# A minibinder for a Bacteroidota lysine methyltransferase

This site on a Bacteroidota lysine methyltransferase posed a problem of mixed chemistry. Aromatic and aliphatic side chains lay among acidic loops, so a binder had to cover greasy surface while accommodating charges and exposed backbone. All structures and binding effects described here were computed, not measured.

Target: MQRIPSIYFANSDLGGRGVFTAADISEGALLEICPVIVMPKAHLKYLDETGLYDYYFIWGQQEEACAIALGYGSLYNHSYRPNAFYLPDFEGKALHFMALRDLKAGEEITVNYNGHPGDEEEVWFMARRLND

Starting binder, 74 residues: PRERREFNRELEMEWVEILLRIVKILVKRHGPENAEEIIKFFEDKKEDVEDAEDVDEFIKAFNKFTKELTELAQ

Predicted structure:
Amino acid sequence: MQRIPSIYFANSDLGGRGVFTAADISEGALLEICPVIVMPKAHLKYLDETGLYDYYFIWGQQEEACAIALGYGSLYNHSYRPNAFYLPDFEGKALHFMALRDLKAGEEITVNYNGHPGDEEEVWFMARRLND
Amino acid sequence: PRERREFNRELEMEWVEILLRIVKILVKRHGPENAEEIIKFFEDKKEDVEDAEDVDEFIKAFNKFTKELTELAQ
């Protein structure tokens, strides 16, 4: 697993915990490769009844599965104006987090939970996004 | 978690354009001798996405594009 040394988690003004950088980061840089635990989509009904209901990702080329990200992968907070993004590697069972623009030391790193930065679709946890 | 919303080809192609810009930034930063070949490779992969005839073909081509990008970025 790869993670650049400057990123850390801390309490977030967006709610709960978030991921931050202690150093400046250049646009396009790889931040973290997070391995994921992949499960069949049929397991969603069980995950939805647990504390993991806000943390899983829909997974697979046909969205046939779900996954829990390891590393800091489930701690990045959502923004509709994100400074980072993630790309799945389905064969490698990993999520790759990357900078969408230059980041300054001290910034919180955010992603759009809809999968890319321009997606304005309402995310499922709008009433609960502050409950890390 | 993200639920699958209705497919929006124009929105997804805007995302592909942003990703291609990220490719060009990565190539410029590393300064490889084969920079033009790498950029053309990704431009060709973008064309595969653009030319897809249905949603399943689009998703497959898009995932091939992003897989190559994750390898470039490592």

The binder met the target through its N-terminal loop and helices 1 and 3. Each mutant was built on the best design so far, the current lead, and compared with it.

## The N-terminal loop and helical face

Predicted binding by the R2K+E3G+W15F+T70V mutant surpassed that of the starting design. Where R2 had only grazed the target, K2 lay against target Y53, Y56 and W124, hydrogen-bonded to the Y53 backbone, and paired its main chain with those of Y56 and I58. Glycine at binder position 3 may have let the loop settle. On helix 1, F15 kept the tryptophan's contacts with target F85, H116 and P117 and added L87, which V70 on helix 3 gave up. No substitution could be credited alone, and all four were carried forward.

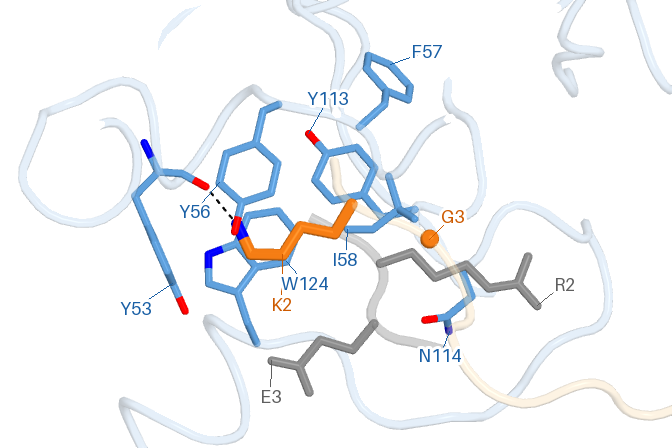
R2K and E3G near target Y53, Y56, I58 and W124, with old side chains gray, new ones orange and target residues blue. The close-ups each come from a single predicted structure, whose polar contacts are dashed; the text follows the consensus of the predictions, so the two can differ.

In silico, P1M+K2P lowered affinity. P1 had rested on target Y55, F57 and Y113, whereas methionine hardly engaged. P2 still reached target Y56 and W124, but the lysine's hydrogen bonds were gone, plausibly in part because proline has no backbone NH.

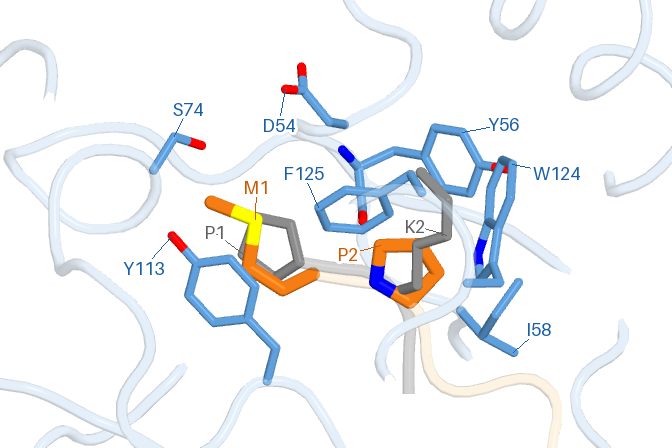
P1M and K2P beside target Y56, I58, Y113 and W124.

For modelled binding, R4E+E14Q+I25D+V70A was highly detrimental. R4 had formed a salt bridge with target D119 and a main-chain bond with N114. E4 found target K41 but sat near E63, while D25 faced target E27, so acid repelling acid was a likely cost. Binder position 14 stayed off the interface, and A70 still met target H96.

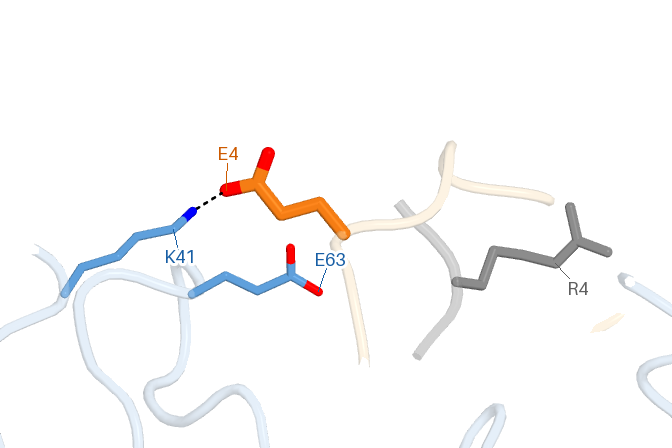
R4E near target K41 and E63, with the old binder laid onto the new pose.

Following E12Q+I22T, predicted binding was reduced. Q12 gained a hydrogen bond to target H116, and binder position 22 made only glancing contacts before and after. Farther away, K2 lost its main-chain pairing with target Y56 and I58, which may have outweighed the gain.

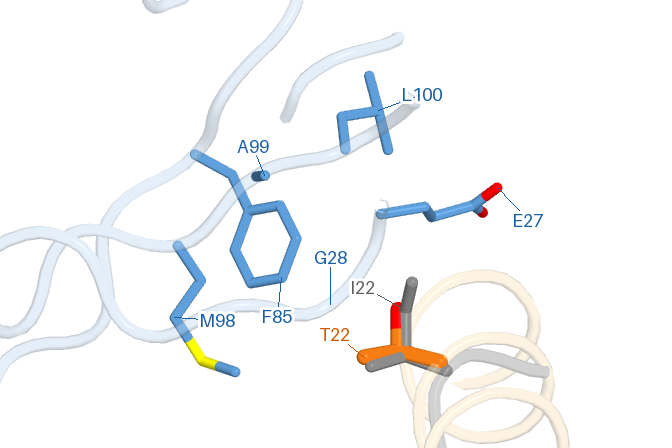
I22T among target E27, G28, F85 and M98.

For E14M+L69Y, computed affinity fell sharply relative to the current lead. Both positions gained contact, M14 with target H116 and Y69 with target M98. However, the binder shifted, losing hydrogen bonds from K2 to target I58 and from D56 to target Q62. The bulkier tyrosine may not have fitted the original arrangement.

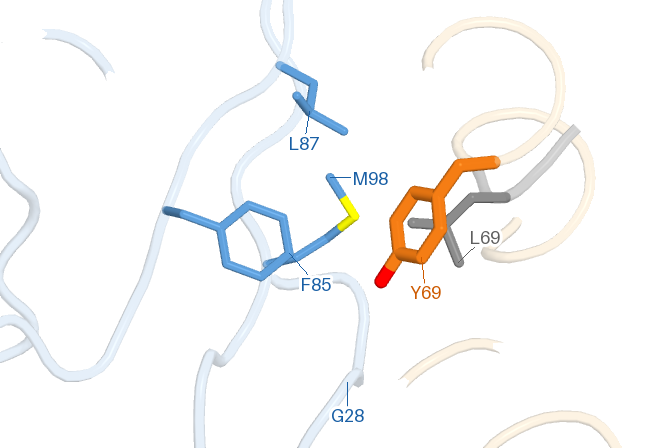
L69Y near target F85, L87 and M98.

## Helix 1 and the loop before it

With R4Y+F15K+L26I+Q74R included, the binder was expected to track the current lead closely. K15 gave up the ring's packing against target F85, L87 and P117 but hydrogen-bonded to G115 and H116, perhaps in compensation. Y4 traded polar bonds for contact with target I58, I26 stayed on target G28, and R74 loosened from target L30. None was kept.

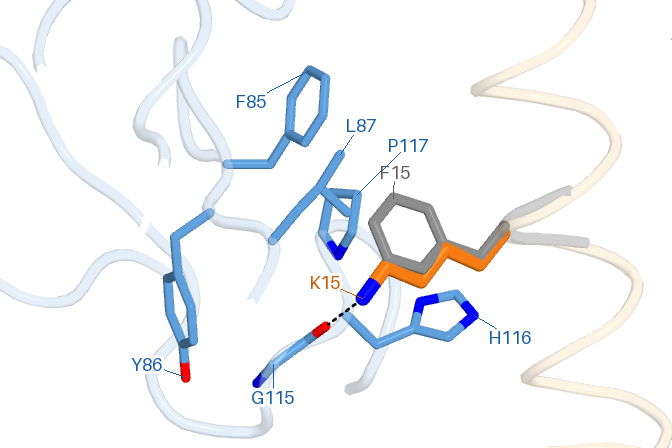
F15K beside target F85, L87, G115 and H116.

Predicted binding by F15A+R29K trailed far behind that of the current lead. A15 retained only target H116, losing packing without the hydrogen bonds lysine had supplied there. K29, though still positive, lost the arginine's bond to the backbone of target E27. Either loss could have been responsible.

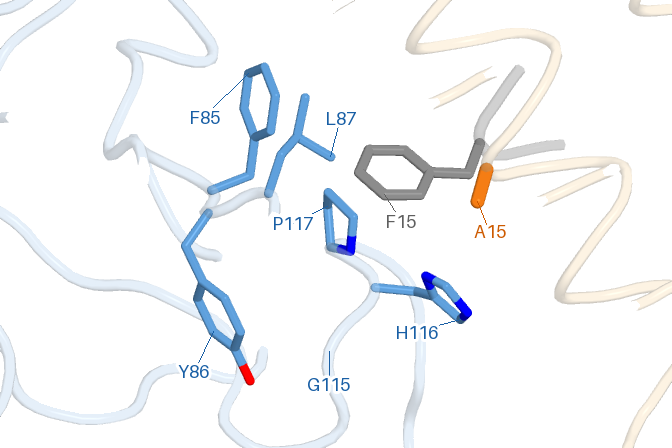
F15A facing target F85, L87, H116 and P117.

In silico, K2T+K60P weakened binding. The short threonine only brushed the target aromatics around Y56 and W124 and kept none of the lysine's hydrogen bonds. Binder position 60 remained marginal at target Q61, although proline may have strained helix 3.

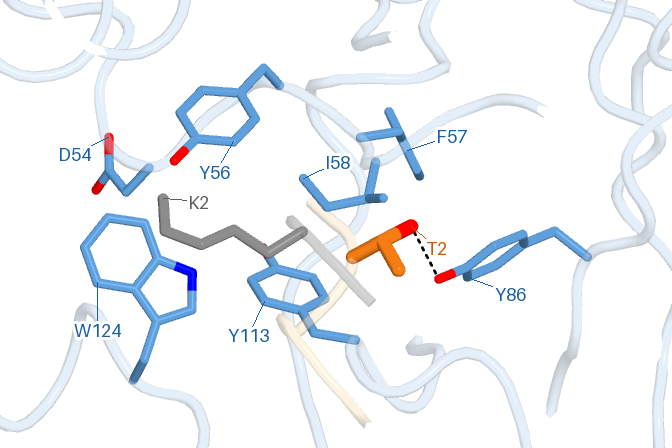
K2T near target Y56, I58, Y113 and W124.

K2Q+R5T was strongly detrimental to predicted binding. Q2 held no lasting contact, and binder position 5 was peripheral with either side chain. The binder moved and helix 3 lost contacts with target Q62 and F90, suggesting that the loop helped to position the whole molecule.

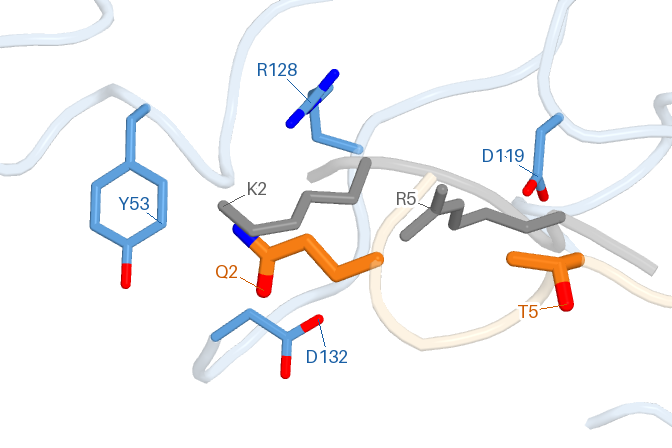
K2Q and R5T with target Y53, D119, R128 and D132, the old binder laid onto the new pose.

After L11A+R21E, modelled binding was greatly reduced. L11 had leaned on target H116 and D119, and R21 had formed a salt bridge with target E27. Neither replacement engaged, presumably because alanine was too short and glutamate carried the same charge as the former partner.

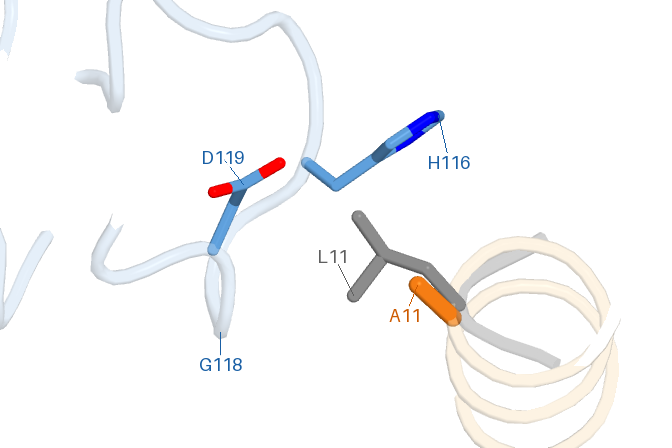
L11A opposite target H116, G118 and D119.

For F15W+R29A, predicted affinity dropped steeply, and no reliable bound arrangement emerged to explain why. Tryptophan had fitted in the starting design, so suspicion fell on removing the R29 bond to target E27, although the two effects were not separated.

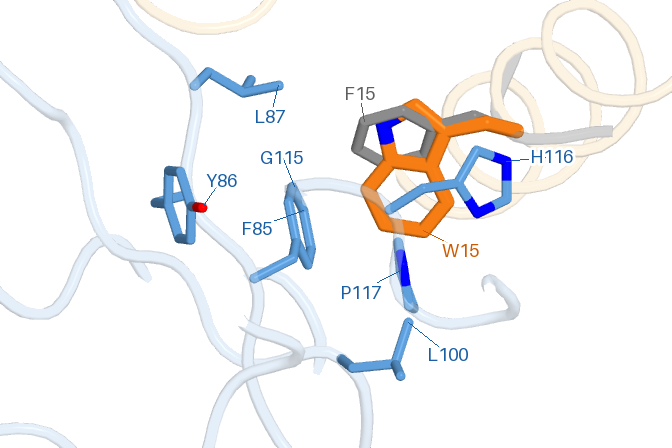
F15W near target F85, L87 and H116, with the mutant laid onto the earlier design's pose.

Carrying E14Y+I25V+L26F+R29Q, the binder was expected to underperform the current lead badly. Binder I25, L26 and R29 had lain along target E27 and G28. Crowding by phenylalanine or loss of the arginine's hydrogen bond was conceivable, but the mutant's placement was too uncertain to tell.

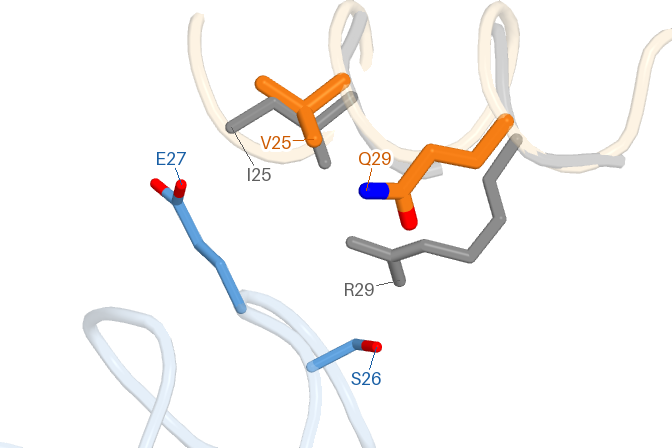
R29Q and I25V beside target S26 and E27.

## Helices 1 and 3 over the target's strands

Computed binding by L19K+I25H+T66L+A73Q lagged far behind that of the current lead. L19 and T66 had covered target F85 and L87, respectively, so a charge or extra bulk on that nonpolar patch may have been costly. Without a trustworthy model of the complex, this remained conjecture.

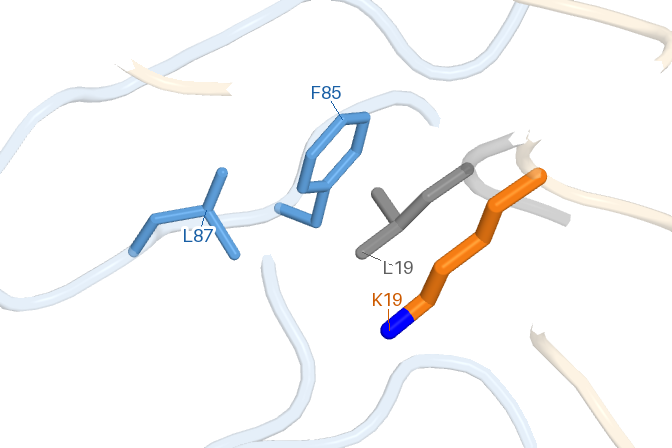
L19K near target F85 and L87, with the mutant laid onto the earlier design's pose.

In silico, F15I+L19K lowered affinity severely. Both original side chains had rested on target F85, and again the new contacts could not be established. The recurrence of L19K hinted that this position needed a hydrophobic residue, though it was never changed alone.

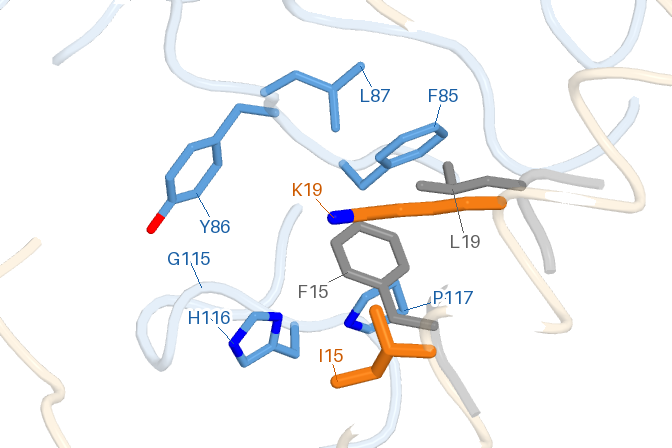
F15I and L19K beside target F85, L87 and H116.

For predicted binding, I25V+T66A was beneficial. The smaller side chains kept their partners, V25 on target E27 and A66 on target L87. Binder F62 now also reached target L87, and L69 settled onto target M98, although K2 lost its packing with target Y53. Trimming the polar threonine may have let helix 3 seat more closely, but the valine could also have contributed. Both were carried forward.

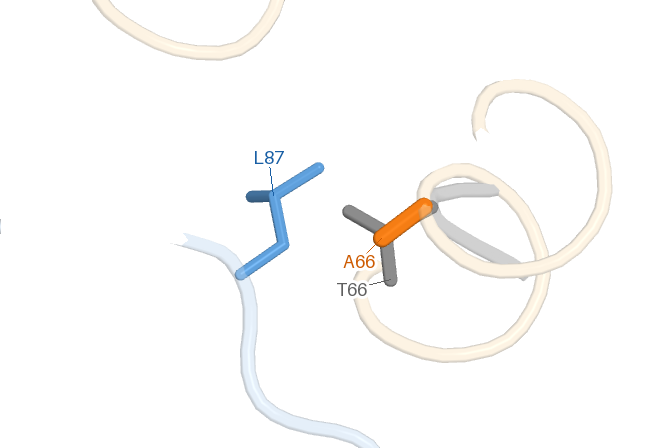
T66A next to target L87.

Following L11H+V25H+D56H+A66L, computed binding was much reduced. H11 lacked the leucine's contact with target H116, H56 lost the hydrogen bonds to target Q61 and Q62, and L66 met target M98 instead of L87. H25 bonded to the backbone of target E27, but R29 no longer did. The binder had shifted, possibly to accommodate the added bulk.

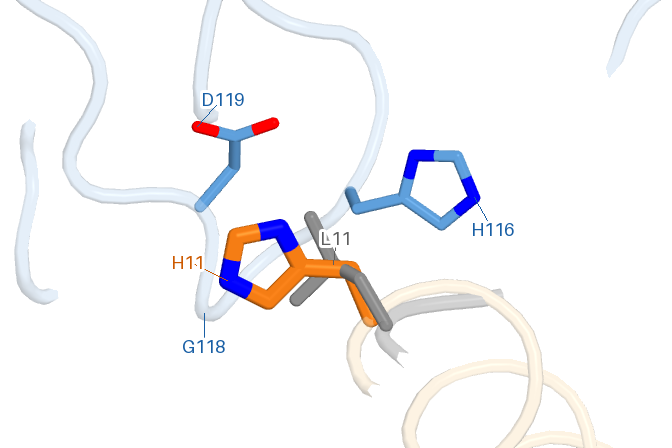
L11H near target H116, G118 and D119.

For K2F+V25Y, predicted affinity fell relative to the current lead. F2 preserved the main-chain pairing and lay among target Y55, F57, Y86 and Y113, but lost the bond to Y53 and the packing on W124. Y25 stayed on target E27, while binder I22 and R29 lost their hold on it, perhaps displaced by the ring.

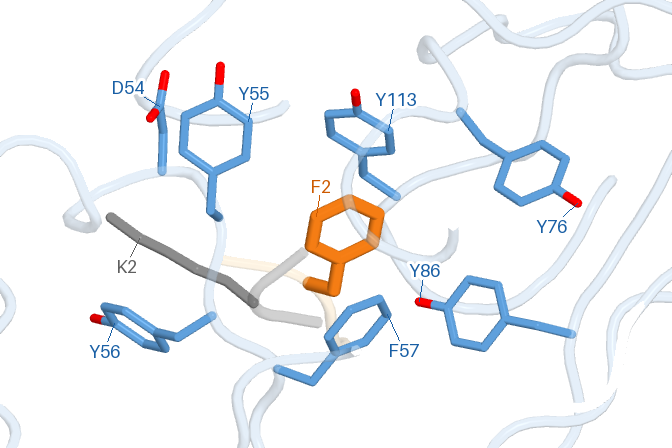
K2F among target Y55, F57, Y86 and Y113.

## The interface as a whole

The best design was R2K+E3G+W15F+I25V+T66A+V70's predecessor substitution T70V taken together with the other five. It gave a confident model and was predicted to bind better than the start.

Final binder: PKGRREFNRELEMEFVEILLRIVKVLVKRHGPENAEEIIKFFEDKKEDVEDAEDVDEFIKAFNKFAKELVELAQ

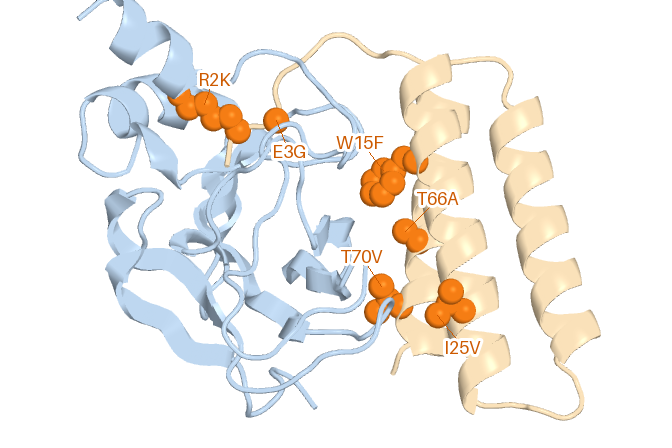
The final complex, with the target pale blue, the binder pale orange and side chains that differ from the start as orange spheres.

Because substitutions always came in groups, preferences at single positions remained inferences. In the binder's loop, the predictions favored P1, K2 and G3, with the main chain bonded to the target's and lysine among its aromatics. Every mutant that replaced K2 fared worse.

On helix 1, they favored hydrophobic L11, F15 and L19 over target H116, F85 and L87, although lysine at binder position 15 was tolerated in one combination. Target E27 was best served by arginines at binder positions 21 and 29, with a compact nonpolar residue at 25. On helix 3, the preference was for a small residue at 66 over target L87 and for D56 bonded to target Q61 and Q62. The predictions argued against acids at binder positions 4, 21 and 25, lysine at 19, and bulky side chains at 25, 66 and 69.